The target is a DUF4160 domain-containing protein from Cytophagales.

Target sequence: MPTVLYVNGYRFFFWMNEHEPIHIHVEKGKCHARIVLVPDIVVSYNHGFKRNEMRTIMDIIICNYEKIIQSWHNAFNK

Starting antibody Fv, with heavy (HC) and light (LC) chains each numbered sequentially: VH: QVQLVQSGAEVKKPGASVKVSCKASGYIFSLQGPHWVRQAPGQGLEWMGYISRNSSYTKYNEKFKGKATMTSDTSASTAYMELSSLRSDDTAVYYCARLGLDINDLYYWGQGTTVTVSS VL: DIVMTQSPSTLSASVGDRVTITCKASQSIDDSLAWYQQKPGKAPKLLISDTSDLESGVPSRFSGSGSGTEFTLTISSLQPDDFATYFCQQHNYVTLTFGQGTKLEIK

Predicted starting complex, target first:
Amino acid sequence: MPTVLYVNGYRFFFWMNEHEPIHIHVEKGKCHARIVLVPDIVVSYNHGFKRNEMRTIMDIIICNYEKIIQSWHNAFNK
Amino acid sequence: QVQLVQSGAEVKKPGASVKVSCKASGYIFSLQGPHWVRQAPGQGLEWMGYISRNSSYTKYNEKFKGKATMTSDTSASTAYMELSSLRSDDTAVYYCARLGLDINDLYYWGQGTTVTVSS
Amino acid sequence: DIVMTQSPSTLSASVGDRVTITCKASQSIDDSLAWYQQKPGKAPKLLISDTSDLESGVPSRFSGSGSGTEFTLTISSLQPDDFATYFCQQHNYVTLTFGQGTKLEIK
Repeated sequence: MPTVLYVNGYRFFFWMNEHEPIHIHVEKGKCHARIVLVPDIVVSYNHGFKRNEMRTIMDIIICNYEKIIQSWHNAFNK
Repeated sequence: QVQLVQSGAEVKKPGASVKVSCKASGYIFSLQGPHWVRQAPGQGLEWMGYISRNSSYTKYNEKFKGKATMTSDTSASTAYMELSSLRSDDTAVYYCARLGLDINDLYYWGQGTTVTVSS
Repeated sequence: DIVMTQSPSTLSASVGDRVTITCKASQSIDDSLAWYQQKPGKAPKLLISDTSDLESGVPSRFSGSGSGTEFTLTISSLQPDDFATYFCQQHNYVTLTFGQGTKLEIK
């Protein structure tokens, strides 16, 4: 499960599931979230992150969107 | 500050068509496209469909396939919904709405567009 | 498709009353349920996300609970501003389904 970013204790990584929309997972401590990236940027799952933490996570994803998308393609041969 | 501003009220005859617009201001339009929601007089909310920010994906409620066509103009930050072959039971308020940035629920709502179909 | 069923359809109550509105899903939706308030002539307003998370600016007399298939919205002490129609809604990242609504009226 390749790590794409590590920022302020948030680990952003891909789960190895080629049948799902382009998405990224985020973890910190016991908290976990999944964000779909294409066609739109949408939170699909959040376990434990508070609203302010989710806001920070989304800002990081938005700021790094092209890098994350390129990393997905590199990881899954797309 | 995020706002969704819809086009004004429309009065149409049966058989006509109407195109409702939803212009987003603020940052949010570049992240997501809108959902469309209908409310007939005195009735509840009905989800009509969703179109992605670049129109690459649309999902319609089956009830409205063939009736509604959703499009988007990213350069104008405006989404559109066209209703064809209008009937009197298409009389309703039509809302555009968008998810919040950090939640998967409709936080931002347009003011609604009333479409009245009468002979 | 998931069907969301609200009860009651209409509820008459007085200022100060505790009221409860129920929403049932036709199949399990975990905690993926929102509550909206709508006043006449206005767009709906999101009150509660993910079953129990109050939106900013929503009075603390509103609360949500439930899981799986059965969910409740509770107003602990009804105020004049609370007479409105309330909708539940299940969500996923693409599709949405609303309950039919509950009209809360002054008795």

Nothing here is measured at the bench; all structures and changes in binding are a model's predictions.

## Trial 1: HC 32 and 57

We begin with HC Q32I and Y57E. HC Q32 rests against target D40 and hydrogen-bonds to the backbone of target I41, while HC Y57 grazes target P39. The result is expected to be a weaker binder than the start, which remains our baseline. No reliable pose emerges to tell us why.

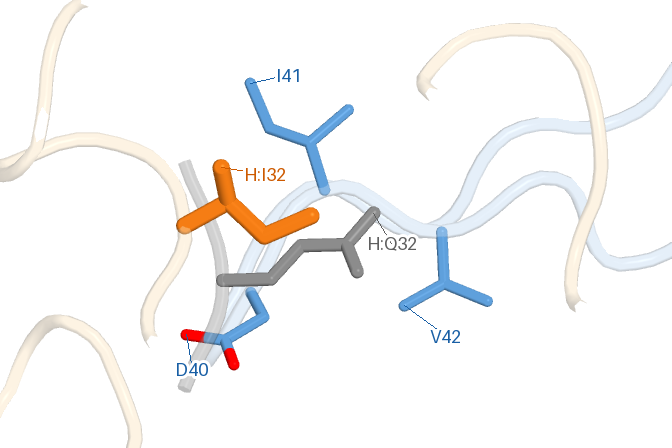
HC Q32I near target D40, I41 and V42, with the old side chain gray, the new one orange and the target blue. Dashes in these pictures mark polar contacts in a single prediction; a bond that most other predictions lack is treated as absent in the text.

## Trial 2: Both chains

Now take HC L31F and D102E with LC D53Y and Y93H. On the target, HC L31 touches I41 and I62, HC D102 salt-bridges R51, and LC Y93 covers V36, V42 and S44. LC D53 has no regular partner.

This combination is expected to be a stronger binder and becomes the baseline. HC F31 keeps the leucine's contacts, HC E102 keeps its helix packing without the salt bridge, LC Y53 reaches target R51, and LC H93 disengages. Aromatic packing may help, but we cannot credit any one mutation.

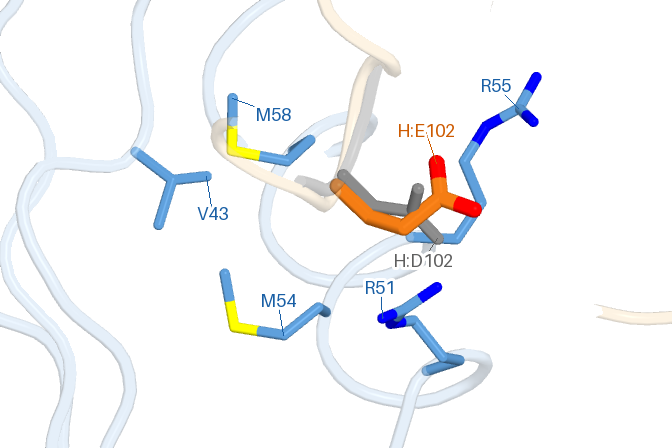
HC D102E beside target R51, M54 and R55.

## Trial 3: HC 53

HC R53H replaces an arginine that salt-bridges target D40 and hydrogen-bonds to the backbone of target P39. We expect a stronger binder, and carry the histidine forward. It preserves the bonds involving backbone atoms and swaps the salt bridge for a hydrogen bond. Perhaps a compact polar ring fits this loop better than a long, flexible cation.

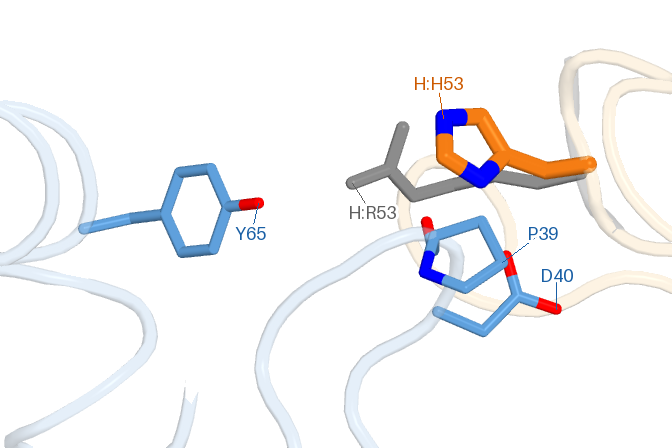
HC R53H with target P39, D40 and Y65.

## Trial 4: Across the HC loops

Next come HC Y27V, H53M, S56R and L101W. In that order, the old residues brush target I62, bond to the target's P39–D40 loop, skim its P39, and lie against its R55, M58 and I62. A far weaker binder is expected, with no dependable pose. Lost hydrogen bonding or crowding by tryptophan could contribute.

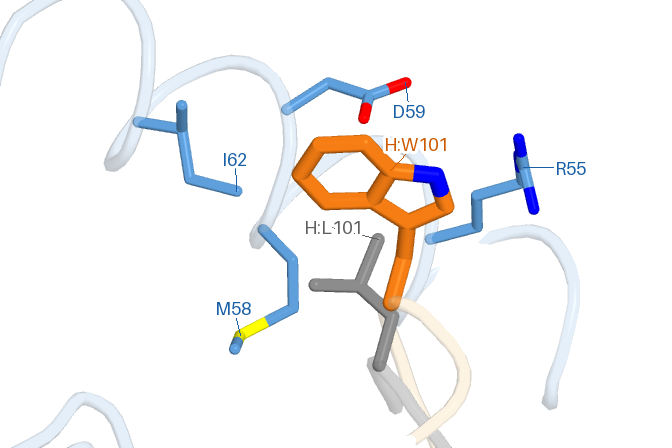
HC L101W beside target R55, M58 and I62.

## Trial 5: HC 100 and 105

What about HC G100M and D105S, at two CDR-H3 positions without lasting target contacts? The pair is expected to make a stronger binder and joins the baseline. HC M100 just reaches target R51, HC S105 stays clear, and HC L101 leaves target R55. These contacts do little to explain the gain.

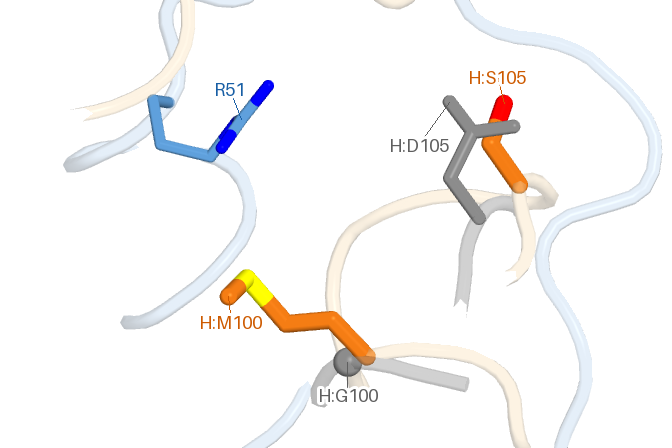
HC G100M and D105S with target R51.

## Trial 6: HC 99

HC L99Y changes the leucine nestled against target V42. This mutation alone is expected to give a much weaker binder. The tyrosine finds no stable contact, the pose shifts, and HC residues 31–33 lose three backbone-mediated hydrogen bonds to target D40 and I41. The ring is probably too large for this spot.

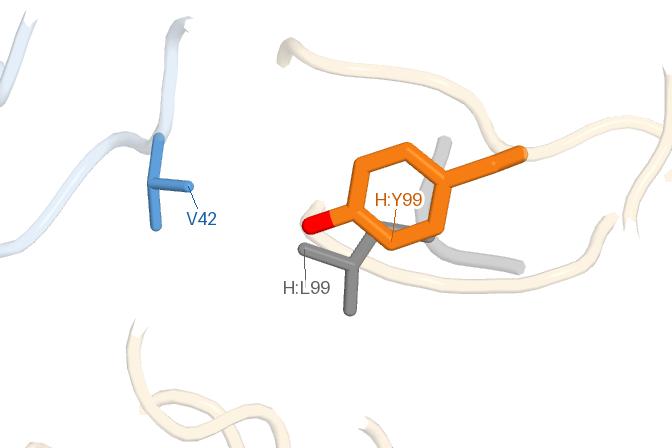
HC L99Y next to target V42.

## Trial 7: CDR-H2 and CDR-H3

Consider HC Y50N, Y57V, E102Y and N104G. HC Y50 hydrogen-bonds to target D40, HC Y57 leans on target P39, HC E102 salt-bridges target R55, and HC N104 skims target V43 and S44. We expect a far weaker binder. It cannot be placed confidently, possibly because several anchors go at once.

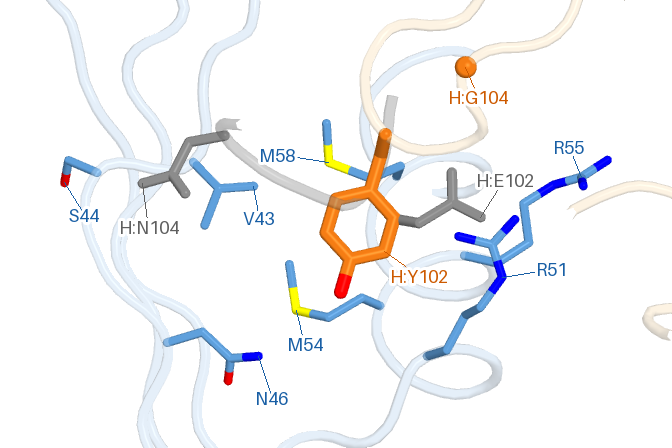
HC E102Y and N104G near target V43, S44, R51 and R55.

## Trial 8: HC 29 and LC 93

Here HC F29T accompanies LC H93Y, which restores the starting tyrosine. Neither outgoing residue holds a target contact. The design is expected to be a stronger binder, so both mutations enter the baseline.

LC Y93 now lies against target P21 and V36, and LC D30 meets target Y45, while HC T29 stays out of contact. Some HC packing on target I41 and I62 is lost. Broader LC coverage plausibly helps, though the mutations are not separated.

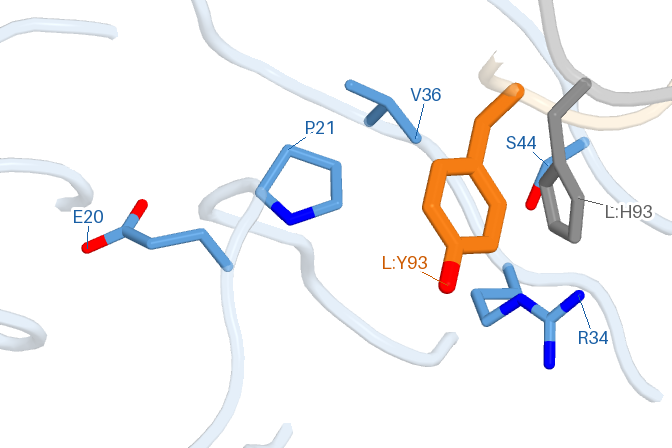
LC H93Y among target P21, R34, V36 and S44.

## Trial 9: HC loops and CDR-L2

We turn to HC G33P and Y57N with LC D50S and E55Y. The HC G33 backbone bonds to target D40, and HC Y57 covers target P39. LC D50 grazes target N46, and LC E55 salt-bridges target R51.

The expectation is a much weaker binder, without a trustworthy pose. Proline has no backbone NH to donate and tyrosine has no negative charge, so either could be costly.

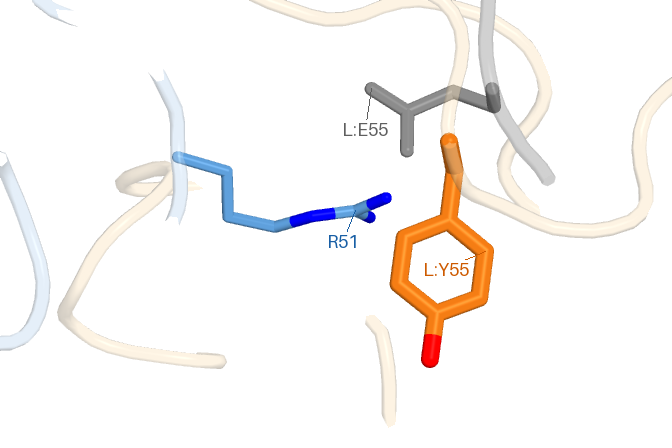
LC E55Y with target R51.

## Trial 10: HC 32 and 57 revisited

HC Q32I and Y57E return on the current baseline. Here HC Q32 touches target D40 and V42 and bonds to the target's I41 backbone, while HC Y57 rests on target P39. This version is expected to be a far weaker binder. Both replacements make only glancing contact, and HC H53 loses a hydrogen bond to target D40. Likely, isoleucine misses the amide's bonding and glutamate the ring's packing.

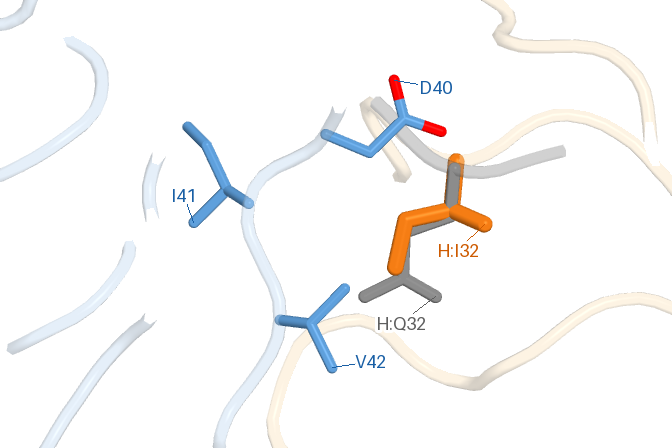
HC Q32I beside target D40, I41 and V42.

## Trial 11: Four loops

Now we combine HC H53R and L99Q with LC D30G and T51A. HC H53 bonds to target D40, HC L99 touches target V42, and LC D30 salt-bridges target R34 and contacts target Y45. LC T51 has no steady partner.

A much weaker binder is expected. The pose moves, the new residues hardly engage, and CDR-H1 loses backbone bonds to target D40 and I41. Removing supports on both chains may let the antibody slide.

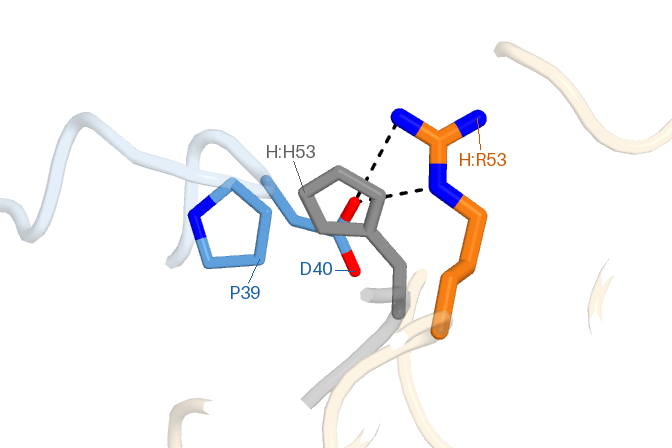
HC H53R near target P39 and D40, with the old binder overlaid on the new pose.

## Trial 12: HC 29 and 31

HC T29F and F31L restore two starting residues. HC T29 has no regular contact, whereas HC F31 pairs backbones with target I41 and presses on target I62. Together they are expected to yield a far weaker binder. HC L31 keeps the backbone bond but loses target I62, suggesting that phenylalanine's reach matters, although HC 29 may contribute too.

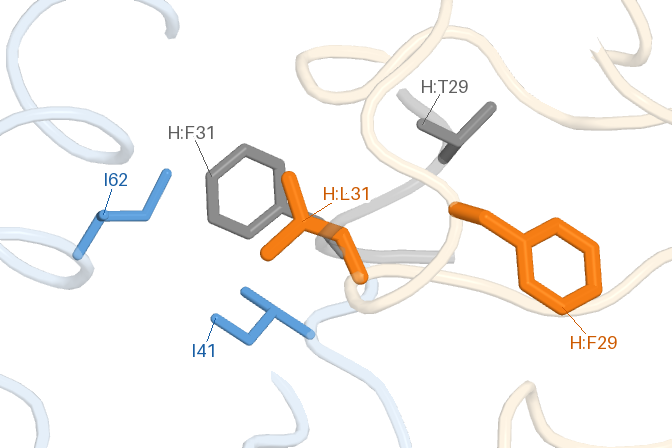
HC F31L and T29F with target I41 and I62.

## Trial 13: HC 32 and LC 53

HC Q32K and LC Y53E put charges in place of the glutamine bonded to target I41 and the tyrosine lying on target R51. We expect a much weaker binder. HC K32 salt-bridges target D40 and LC E53 salt-bridges target K50, but the pose shifts and CDR-H1 loses its backbone bonds. The new charge pairs apparently cannot replace that alignment.

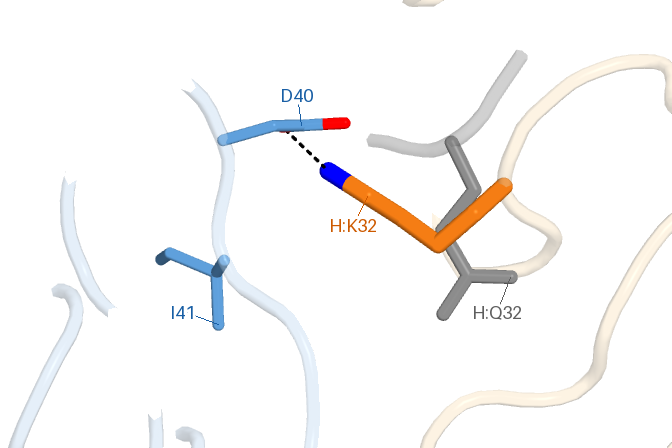
HC Q32K near target D40 and I41, with the old binder overlaid on the new pose.

## Trial 14: HC loops and CDR-L3

Take HC Q32V, H53R and T58I with LC Y93D. HC Q32 and H53 grip the target's D40–I41 loop, HC T58 sits apart, and LC Y93 covers target P21 and V36. This design is expected to be a weaker binder. HC R53 salt-bridges target D40, but HC V32 loses the glutamine's hydrogen bond and LC D93 disengages, losses that probably contribute.

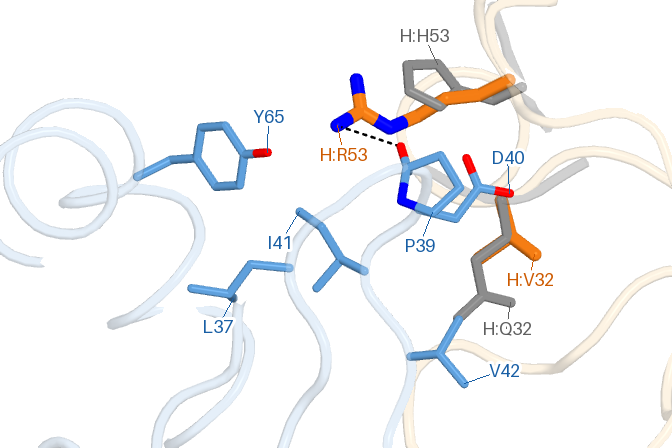
HC H53R and Q32V around target P39, D40, I41 and V42.

## Trial 15: HC 57

Now HC Y57E comes alone, replacing the ring on target P39. It is expected to produce a far weaker binder. The glutamate only brushes the proline, and HC residues 31–33 lose their hydrogen bonds to target D40 and I41. Aromatic rings pack well against proline, and this one seems to steady the neighbouring network.

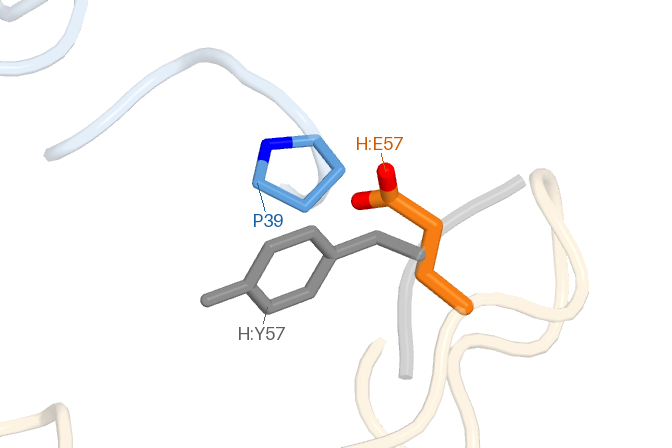
HC Y57E next to target P39.

## Trial 16: HC 31 and 52

HC F31L and S52E alter the phenylalanine at target I41 and I62 and the serine against target P39. A much weaker binder is expected, and no convincing pose appears. Glutamate might crowd the loop or repel target D40, but its effect is not isolated.

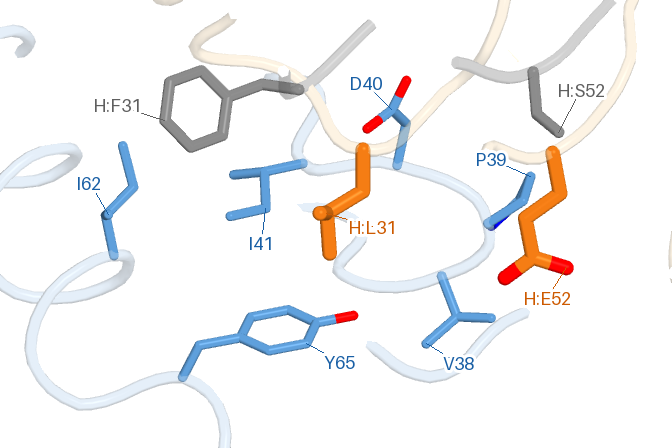
HC F31L and S52E near target P39, D40, I41 and I62.

## Trial 17: Position 53 on each chain

HC H53R and LC Y53D revert the histidine bonded to target D40 and the tyrosine against target R51. The result is expected to be a weaker binder. HC R53 loses steady contact, LC D53 barely reaches target R51, and CDR-H1 gives up its bonds to target I41. Both ends of the interface appear to loosen.

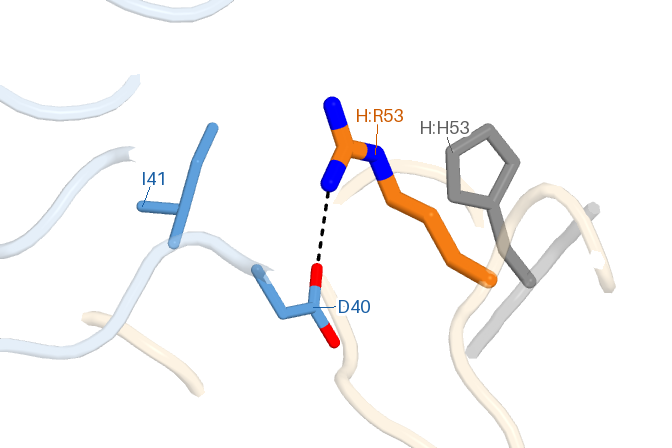
HC H53R near target D40 and I41, with the old binder overlaid on the new pose.

## What the predictions favor

The best design is the baseline from trial 8, carrying HC F29T, L31F, R53H, G100M, D102E and D105S, plus LC D53Y. It is expected to be a far stronger binder than the start, with moderate confidence in its modelled interface.

Final sequence: VH: QVQLVQSGAEVKKPGASVKVSCKASGYITSFQGPHWVRQAPGQGLEWMGYISHNSSYTKYNEKFKGKATMTSDTSASTAYMELSSLRSDDTAVYYCARLMLEINSLYYWGQGTTVTVSS VL: DIVMTQSPSTLSASVGDRVTITCKASQSIDDSLAWYQQKPGKAPKLLISDTSYLESGVPSRFSGSGSGTEFTLTISSLQPDDFATYFCQQHNYVTLTFGQGTKLEIK

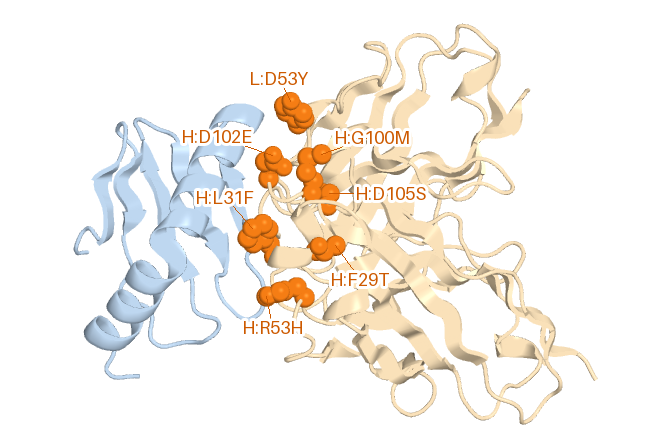
The final complex, with the target pale blue, the binder pale orange and mutated side chains as orange spheres.

So what does this target want? Above all, the predictions favor a precise grip on its P39–I41 loop. That means backbone hydrogen bonds from HC F31 and G33, hydrogen-bonding side chains at HC Q32, Y50 and H53, and a small HC S52 and aromatic HC Y57 against the proline.

Around that core, they favor phenylalanine at HC 31 for target I62, leucine at HC 99 for target V42, and tyrosine at LC 93 for target P21 and V36. The target's helical R51 and R55 are met by acidic HC E102 and LC E55, with packing from LC Y53.

The clearest things to avoid are a bulky ring at HC 99 and an acid at HC 57, each tested alone. Combined mutations also argue against replacing HC Q32, or gaining salt bridges at the expense of the loop's backbone hydrogen bonds.